# A minibinder for a streptococcal MucBP domain-containing protein

The binder covers a mixed surface on a MucBP domain-containing protein from an unclassified Streptococcus. Strands of the target present an isoleucine among lysines and an arginine, and an extended loop near the end of the chain offers hydrophobic side chains and backbone groups available for hydrogen bonding.

Target sequence: IGEAYQGTKPAEIEKDGKTYVLSTTKPVRSNEGDAPETGKVKEGKQTIVYQYVLKEDPTPEVKKGEVVVTYVDTEGEQIKTSVKDVENGDVDSDYDTVVDNRPEIIKTEDGKTYKLVPAGEYKVGTVDEQGHLTTSDATTGKVEEGTKTVTYVYRELGKYIPYIPE

Starting binder, 83 residues: MYKEINKLVYKFGKKLGKKYGKAFEGYKPSMYIDDEEDPISFIIEIKANKKQVKEIKKDYLKFFKKLSKKYGVKFELFIEVKQ

This is the structural model for those sequences.
């Protein structure tokens, strides 16, 4: 009696095989007759009511992300429609743009043929040995929230040198 | 000099056709040159599967290394798989 008290609240509780977490909006009920979370001990029964909500069932929220692959020439002009390597992937899952979304040759509808450029310096930026623009996102890695953009760099083929075998 | 290189690469691919059989059905080499210090580009059209493409690339790269040493030029290889 007269001593200070403070209620003890677990972060999670289990009931009927389900997990509950403390309410973020009204964690302590303050109806008439409820004791506050802190105060002085009084003669009789004092009851602190903590309010819990169901922890999301069936699963925790999984954050999502995407990976887009873009195709540009050495000046940065788009030569092919971008593709989504990962459209709505779980964060921390693996992605790999090299296997399915890095064509070595692109043939456009206007009749042009493009090749991946060799590693080097171009107007668009530095390109590595995979034809990858190094200022863009990595060609492989982990999905992150939001959008990763992986850019591959191409140049139109040079002059065709015919050979007609006999 | 480009004509000679084109001929040698064509003949090398015909030789590889004997090694890889049906994977070289429809074999068509195409040579492209740029007007700068860029490598000479070859596009090789064949019908190989992905495992065969790896092996074929190794054969071509070894051959191109010999040609590079002989002619003082650089090469790029692109394999286009046809249906």
């Amino acid at each position: 009696i007269g001593e200070a008290y403070q209620g003890t609240k677990p972060a999670e509780i289990e009931k009927d095989g389900k997990t509950y977490v403390l309410s973020t909006t009204k964690p302590v009920r303050s109806n008439e007759g409820d004791a506050p979370e802190t105060g002085k001990v009084k003669e009789g029964k004092q009851t602190i009511v903590y309010q819990y909500v169901l922890k999301e069932d069936p699963t925790p929220e999984v954050k999502k992300g995407e990976v887009v692959v873009t195709y540009v020439d050495t000046e940065g002009e788009q030569i092919k429609t971008s593709v989504k390597d990962v459209e709505n992937g779980d964060v921390d899952s693996d992605y790999d743009t090299v296997v399915d979304n890095r064509p070595e040759i692109i043939k456009t509808e206007d009749g042009k043929t493009y090749k991946l450029v060799p590693a080097g310096e171009y107007k668009v930026g530095t390109v590595d040995e995979q034809g990858h623009l190094t200022t863009s996102d990595a060609t492989t890695g982990k999905v992150e929230e939001g959008t990763k953009t992986v850019t591959y760099v191409y140049r139109e083929l040079g002059k065709y040198i015919p050979y007609i075998p006999e | 000099m480009y004509k000679e290189i084109n001929k040698l690469v064509y003949k090398f691919g015909k030789k590889l056709g004997k090694k890889y059989g049906k994977a070289f059905e429809g074999y068509k080499p195409s040579m492209y040159i740029d007007d700068e210090e860029d490598p000479i580009s070859f596009i090789i059209e064949i019908k190989a599967n992905k495992k065969q493409v790896k092996e074929i690339k190794k054969d071509y790269l070894k051959f191109f290394k010999k040609l590079s040493k002989k002619y003082g030029v650089k090469f790029e290889l692109f394999i286009e798989v046809k249906q």

All structures and outcomes here are computed predictions, plausible but untested by experiment.

At the start, the binder's first strand pairs with that loop, Met31 and Ile33 forming backbone hydrogen bonds with target Ile161 and Lys159, respectively. Its first helix meets target Tyr163, while Ile43 and Phe78, on its second and third strands, cover target Ile105. Each candidate is made from and compared with the working design, the best found up to that point.

## Y32F and E80L

Binder Tyr32 lies against target Leu157, Gly158, Lys159 and Tyr160, and Y32F removes its hydroxyl. E80L replaces a third-strand glutamate that forms a salt bridge with target Lys107.

The modelled interface improves, and this becomes the working design. Phe32 touches target Thr113, Leu157 and Tyr160. Leu80 rests against Lys107, whose salt bridge passes to binder Glu45, although binder Lys57 loses its bridge to target Glu104. More nonpolar contact, with Lys107 still paired, may explain the gain, but neither mutation is tested alone.

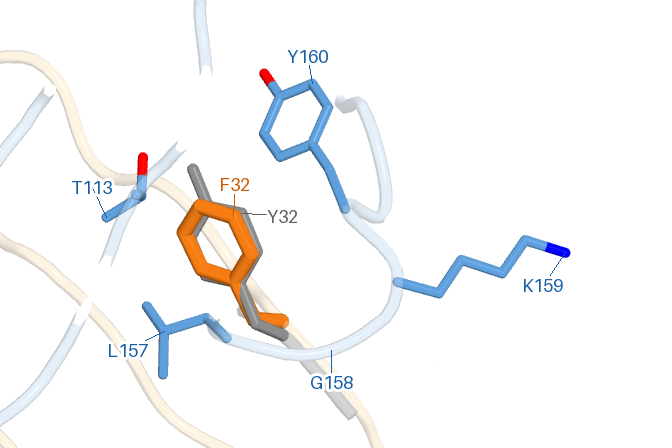
Y32F, with the old side chain in gray, the new one in orange, and target Thr113 and Leu157 through Tyr160 in blue. In every panel, a dashed line is a polar contact in that particular model; some don't hold up in repeat predictions, and the text doesn't count them.

## I33L, E36I and S68A

Binder Ile33 pairs with the backbone of target Lys159 and leans on Ile161. Glu36, in a binder loop, and Ser68, in the second helix, make no lasting target contact.

Predicted affinity falls, and the candidate is dropped. The binder shifts, Leu33 only grazes target Tyr160, and binder Asn6 and Lys7 leave target Tyr163. Leucine favors strands less than β-branched isoleucine does, which may unsettle the pairing, though the other mutations could contribute.

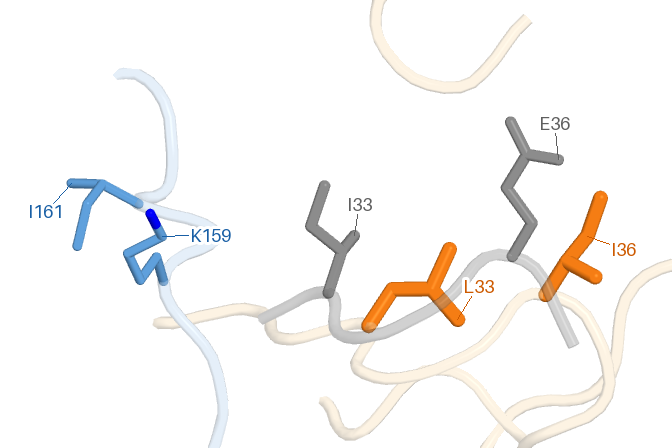
I33L and E36I, with target Lys159 and Ile161.

## I43L, D59E and K66E

Binder Ile43 touches target Ile105 and Leu157, while Asp59 and Lys66 sit on the second helix, off the interface.

The combination is predicted to be harmless but brings no gain and is not kept. Leu43 retains Ile105 and loses Leu157, suggesting that this position need not reach both.

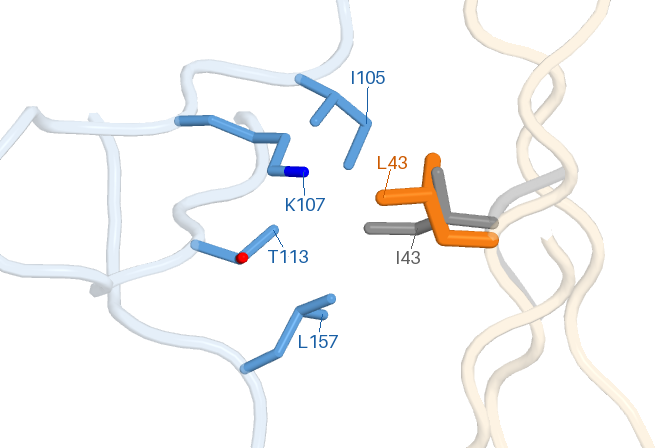
I43L, with target Ile105, Lys107, Thr113 and Leu157.

## S30W, S41W and F78V

In the binder's sheet, Ser30 touches target Tyr160, Ser41 skims Lys115 and Leu157, and Phe78 covers Glu104, Ile105 and Lys115.

The modelled interface deteriorates sharply, so the working design stands. All three replacements reach the same neighbors, but binder Ile43 loses target Leu157, and binder Glu76 loses its salt bridge to Lys115. The tryptophans may crowd the interface, or valine may underfill the space left by the ring.

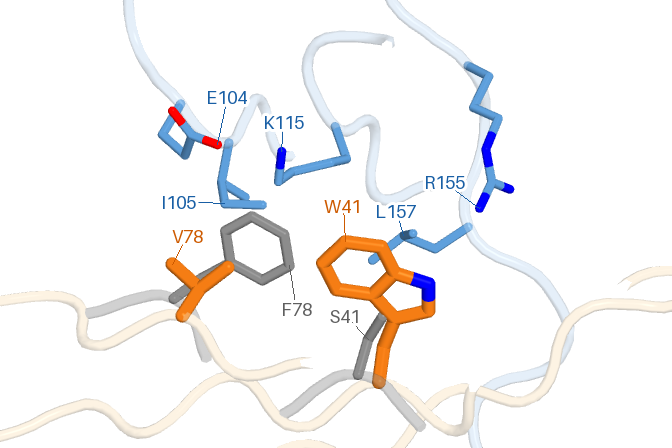
F78V and S41W, with target Glu104, Ile105, Lys115, Arg155 and Leu157.

## E36I and I43V

E36I removes a charge from the binder's loop, where Glu36 has no steady partner. I43V shortens the side chain that spans target Ile105 and Leu157.

Predicted affinity is essentially unchanged, and neither mutation is retained. Val43, like leucine, holds Ile105 alone, so the position appears to accept modest aliphatic changes. Ile36 stays off the target.

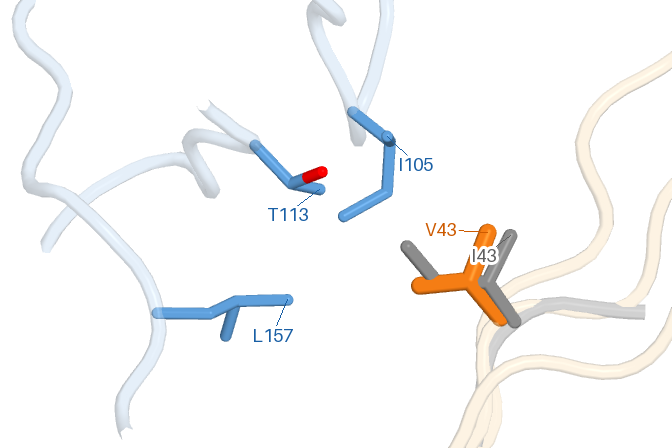
I43V, with target Ile105, Thr113 and Leu157.

## K15S, G26P and L80E

L80E restores the starting glutamate where binder Leu80 rests against target Lys107. Lys15, in the binder's first helix, and Gly26, in a loop, lie outside the interface.

The predicted effect is negative, and Leu80 stays. Glu80 regains the salt bridge to Lys107, which may add little when binder Glu45 can already supply one. Proline could also strain a loop that held glycine, so the cause is uncertain.

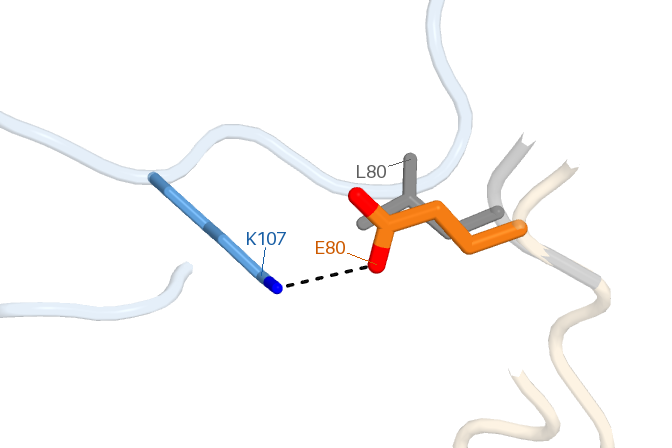
L80E, with target Lys107.

## I43R and F78M

Binder Ile43 and Phe78 share target Ile105, with the former also reaching Leu157 and the latter Glu104 and Lys115.

The pair is predicted to be very harmful and is discarded. No reliable bound arrangement emerges, leaving no contacts to inspect. A likely problem is arginine's charge on a hydrophobic patch bordered by lysines, perhaps compounded by losing the ring at 78.

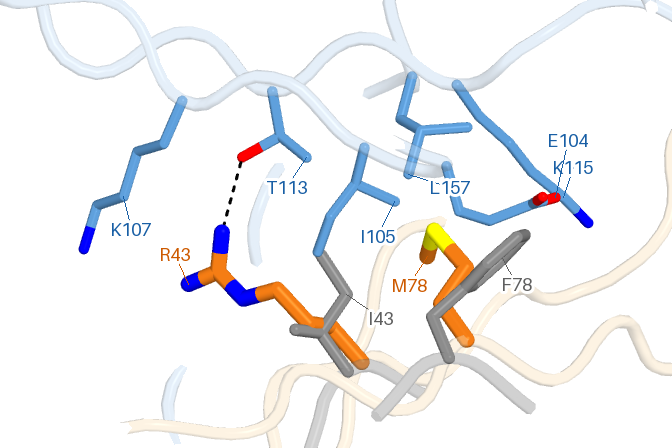
F78M and I43R, with target residues including Ile105, Lys107, Lys115 and Leu157.

## E25K, F32H and D35E

Binder Phe32 sits against target Thr113, Leu157 and Tyr160. The binder's loop residues Glu25 and Asp35 have no regular partners on the target.

Predicted affinity falls steeply, and the candidate, which cannot be placed with confidence, is set aside. Histidine's smaller, more polar ring may suit this site poorly, though the loop mutations are not ruled out.

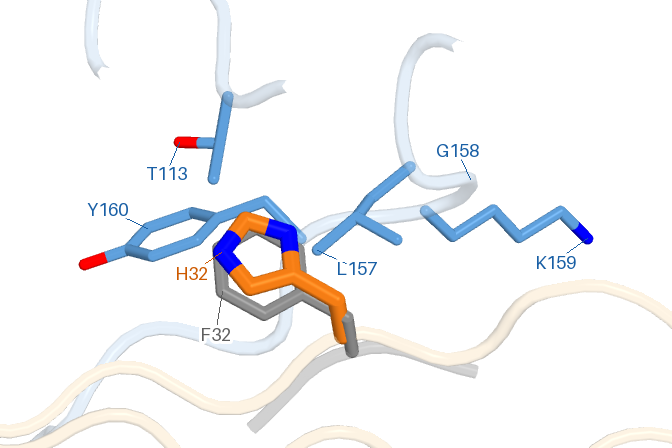
F32H, with target Thr113 and Leu157 through Tyr160.

## M31G, E45Q and E76D

Binder Met31 lies against target Ile161 and bonds to its backbone. Binder Glu45 and Glu76 form salt bridges with target Lys107 and Lys115, respectively.

The predicted effect is strongly negative, and nothing is carried forward. The binder's position becomes uncertain. Glycine removes a side chain and probably loosens the pairing strand, while neutralizing one acid and shortening the other may add to the cost.

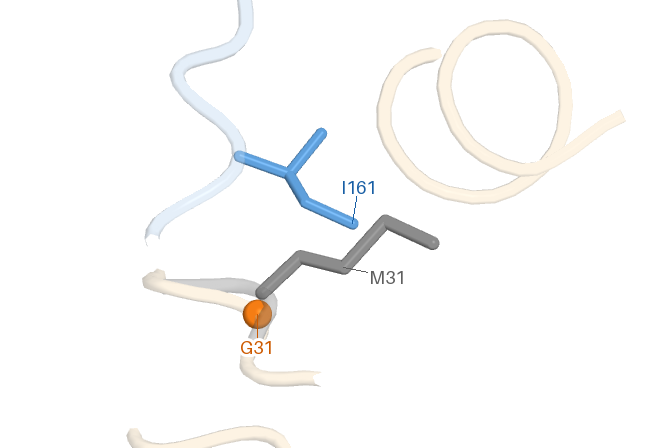
M31G, with target Ile161.

## L8K, K28M and P39K

Lys28, on the binder's first strand, sits near the like charge of target Lys107. Leu8 in the first helix and Pro39 in the second strand make no sustained target contact.

Predicted affinity rises, and all three mutations enter the working design. Neither Lys8 nor Met28 engages the target, but binder Glu36 gains a salt bridge to target Arg155, and binder Asn6 a hydrogen bond to the backbone of Pro162. Binder Tyr10 loses target Pro165. Relief of repulsion at Lys107 is a plausible cause, as is removing proline from a strand. Lys39, however, brings its own positive charge near target Lys115, so not every mutation need be helping.

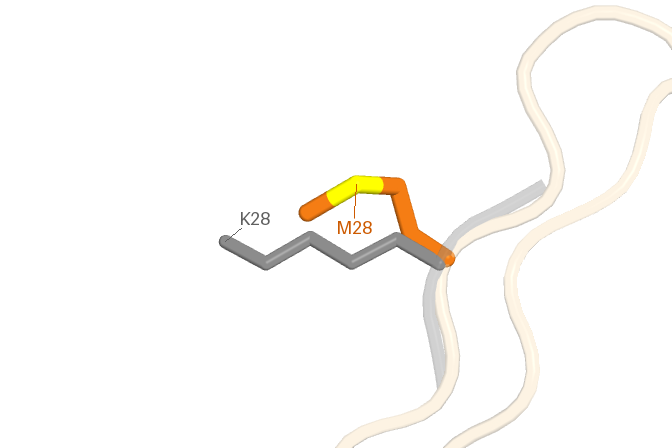
K28M, with no target residue near enough to be drawn.

## F32T, E37D and E76W

In the new working design, Phe32 contacts target Thr113 and Leu157 through Tyr160. Binder loop residue Glu37 bridges to target Lys115 and Arg155 and touches Pro118, and binder Glu76 also pairs with Lys115.

The modelled interface deteriorates severely, leaving no dependable complex, and the candidate is rejected. Threonine probably cannot cover the surface that phenylalanine does, and aspartate may fall short of the basic residues. The share due to Trp76 cannot be separated here.

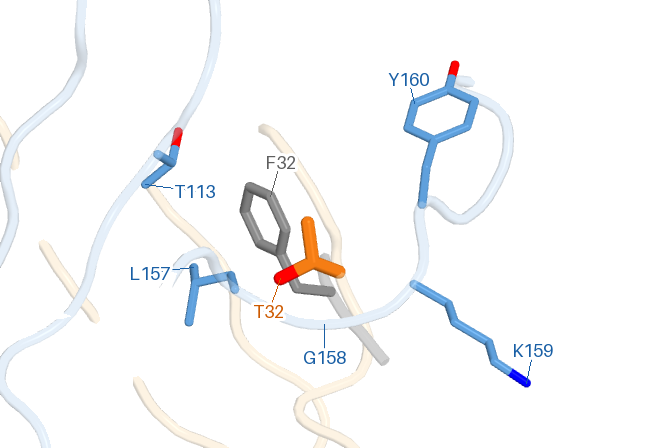
F32T, with target Thr113 and Leu157 through Tyr160.

## I43L and F78S

This candidate revisits binder Ile43, over target Ile105 and Leu157, and removes the Phe78 ring from Glu104, Ile105 and Lys115.

The mutations are predicted to be harmful and are not adopted. Leu43 again loses Leu157, while Ser78 touches Ile105 and hydrogen bonds to Lys115. Because I43L was tolerated earlier, reduced hydrophobic coverage at 78 is the likelier cause.

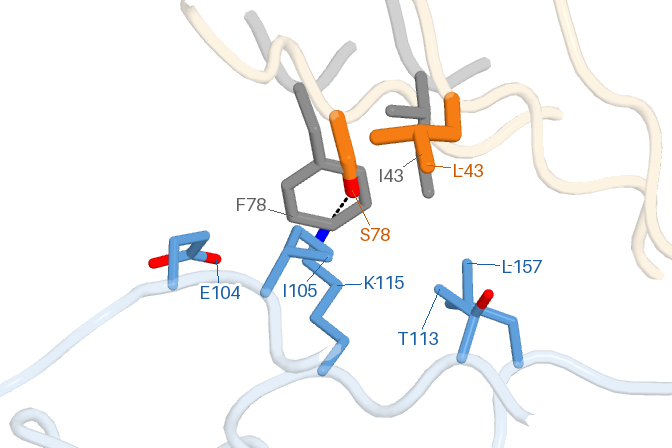
F78S and I43L, with target Glu104, Ile105, Thr113, Lys115 and Leu157.

## E76W and F78Y

On the binder's third strand, E76W replaces an acid paired with target Lys115. F78Y adds a hydroxyl to the ring covering target Glu104, Ile105 and Lys115.

The predicted effect is neutral, and the working design stays. Trp76 finds no stable partner, and Tyr78 contacts Glu104, Ile105 and Leu157. Keeping an aromatic ring seems to preserve the fit, and the Glu76 bridge appears dispensable here, perhaps because binder Glu37 also pairs with Lys115.

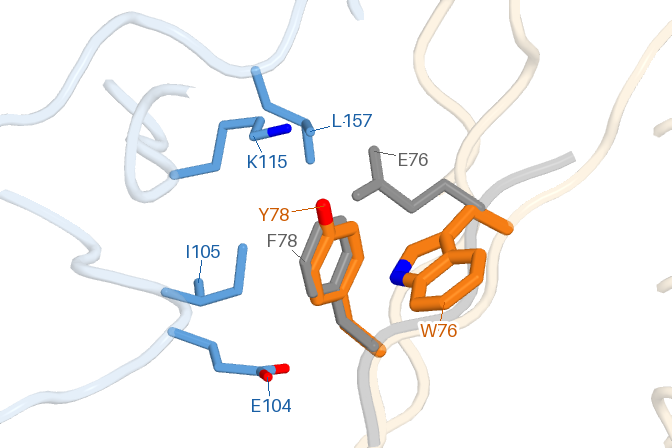
F78Y and E76W, with target Glu104, Ile105, Lys115 and Leu157.

## Y10W, I33L and D34E

Tyr10, on the binder's first helix, touches target Tyr163. On its first strand, Ile33 engages target Lys159 and Ile161, and Asp34 forms a salt bridge with Arg155.

Predicted affinity falls a long way, and the candidate is dropped. Trp10 and Leu33 keep their predecessors' contacts, while Glu34 switches to target Lys115 and the backbone of Gly158. Binder Glu37 loses Lys115, hinting at competition between the acids. I33L has now appeared in two unfavorable combinations, but the contacts do not explain so large a loss.

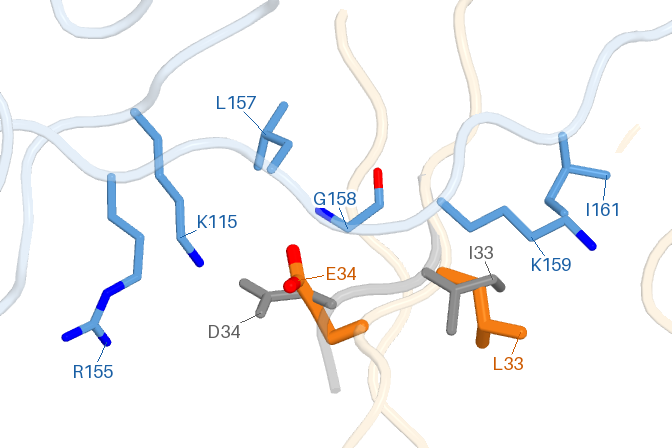
I33L and D34E, with target residues including Lys115, Arg155, Gly158, Lys159 and Ile161.

## M31V and E37V

Valine replaces both binder Met31, which pairs with target Ile161, and binder Glu37, which reaches Lys115, Arg155 and Pro118.

This is predicted to be strongly harmful, so both original residues remain. Val31 preserves the backbone bond and contact with Ile161. Val37 keeps only Pro118, and binder Glu36 also loses its bridge to Arg155. Lost charge pairing is the most apparent explanation, although the shorter side chain at 31 may matter too.

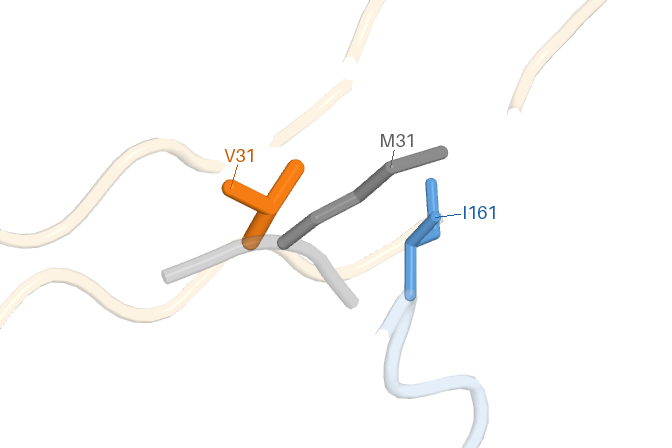
M31V, with target Ile161.

## K7I, F32E and F78K

Binder Lys7 touches target Tyr163 and forms a salt bridge with Glu166. The other mutations put charges in place of Phe32, against target Thr113 and Leu157 through Tyr160, and Phe78, against Glu104, Ile105 and Lys115.

The modelled interface deteriorates greatly, and the candidate is discarded. No trustworthy placement is found. Burying charges where both rings sat is probably costly, and removing Lys7 may contribute.

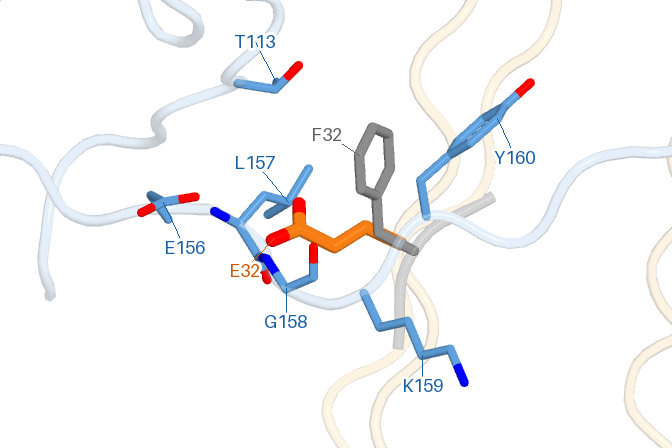
F32E laid onto the working design's pose, with target Thr113 and Glu156 through Tyr160.

## Y32F, E80L, L8K, K28M and P39K together

The best design overall carries these five mutations. Its interface is modelled with confidence and is predicted to be far better than the starting one.

Final sequence: MYKEINKKVYKFGKKLGKKYGKAFEGYMPSMFIDDEEDKISFIIEIKANKKQVKEIKKDYLKFFKKLSKKYGVKFELFILVKQ

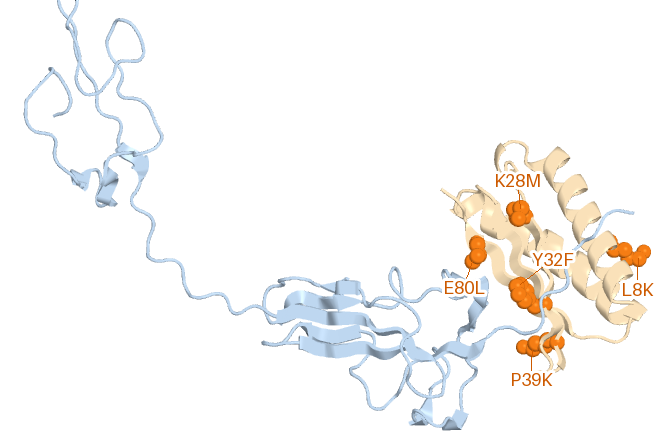
The whole final complex, with the target in pale blue, the binder in pale orange, and side chains that differ from the start as orange spheres.

## What this target wants from a binder

The predictions favor a binder strand paired with the backbone of target Lys159 and Ile161, with methionine at 31, phenylalanine at 32 and isoleucine at 33. Beside it, binder Asn6, Lys7 and Tyr10 gather around target Tyr163. Over target Ile105, they favor an aliphatic residue at binder position 43 (isoleucine, leucine or valine), an aromatic ring at 78 (phenylalanine or tyrosine) and leucine at 80.

Around this hydrophobic center, the favored design sets acids against the target's basic residues: Asp34, Glu36 and Glu37 toward Arg155, Glu37 also toward Lys115, and Glu45 toward Lys107. An uncharged residue at binder position 28 may help, while Glu76 appears replaceable.

The predictions argue against polar or charged replacements at binder position 32, arginine at 43, nonaromatic residues at 78, and tryptophans at both 30 and 41. Glycine or valine at 31, leucine at 33, and changes to Asp34 or Glu37 also warrant caution. Every candidate combines mutations, so each of these preferences remains an inference.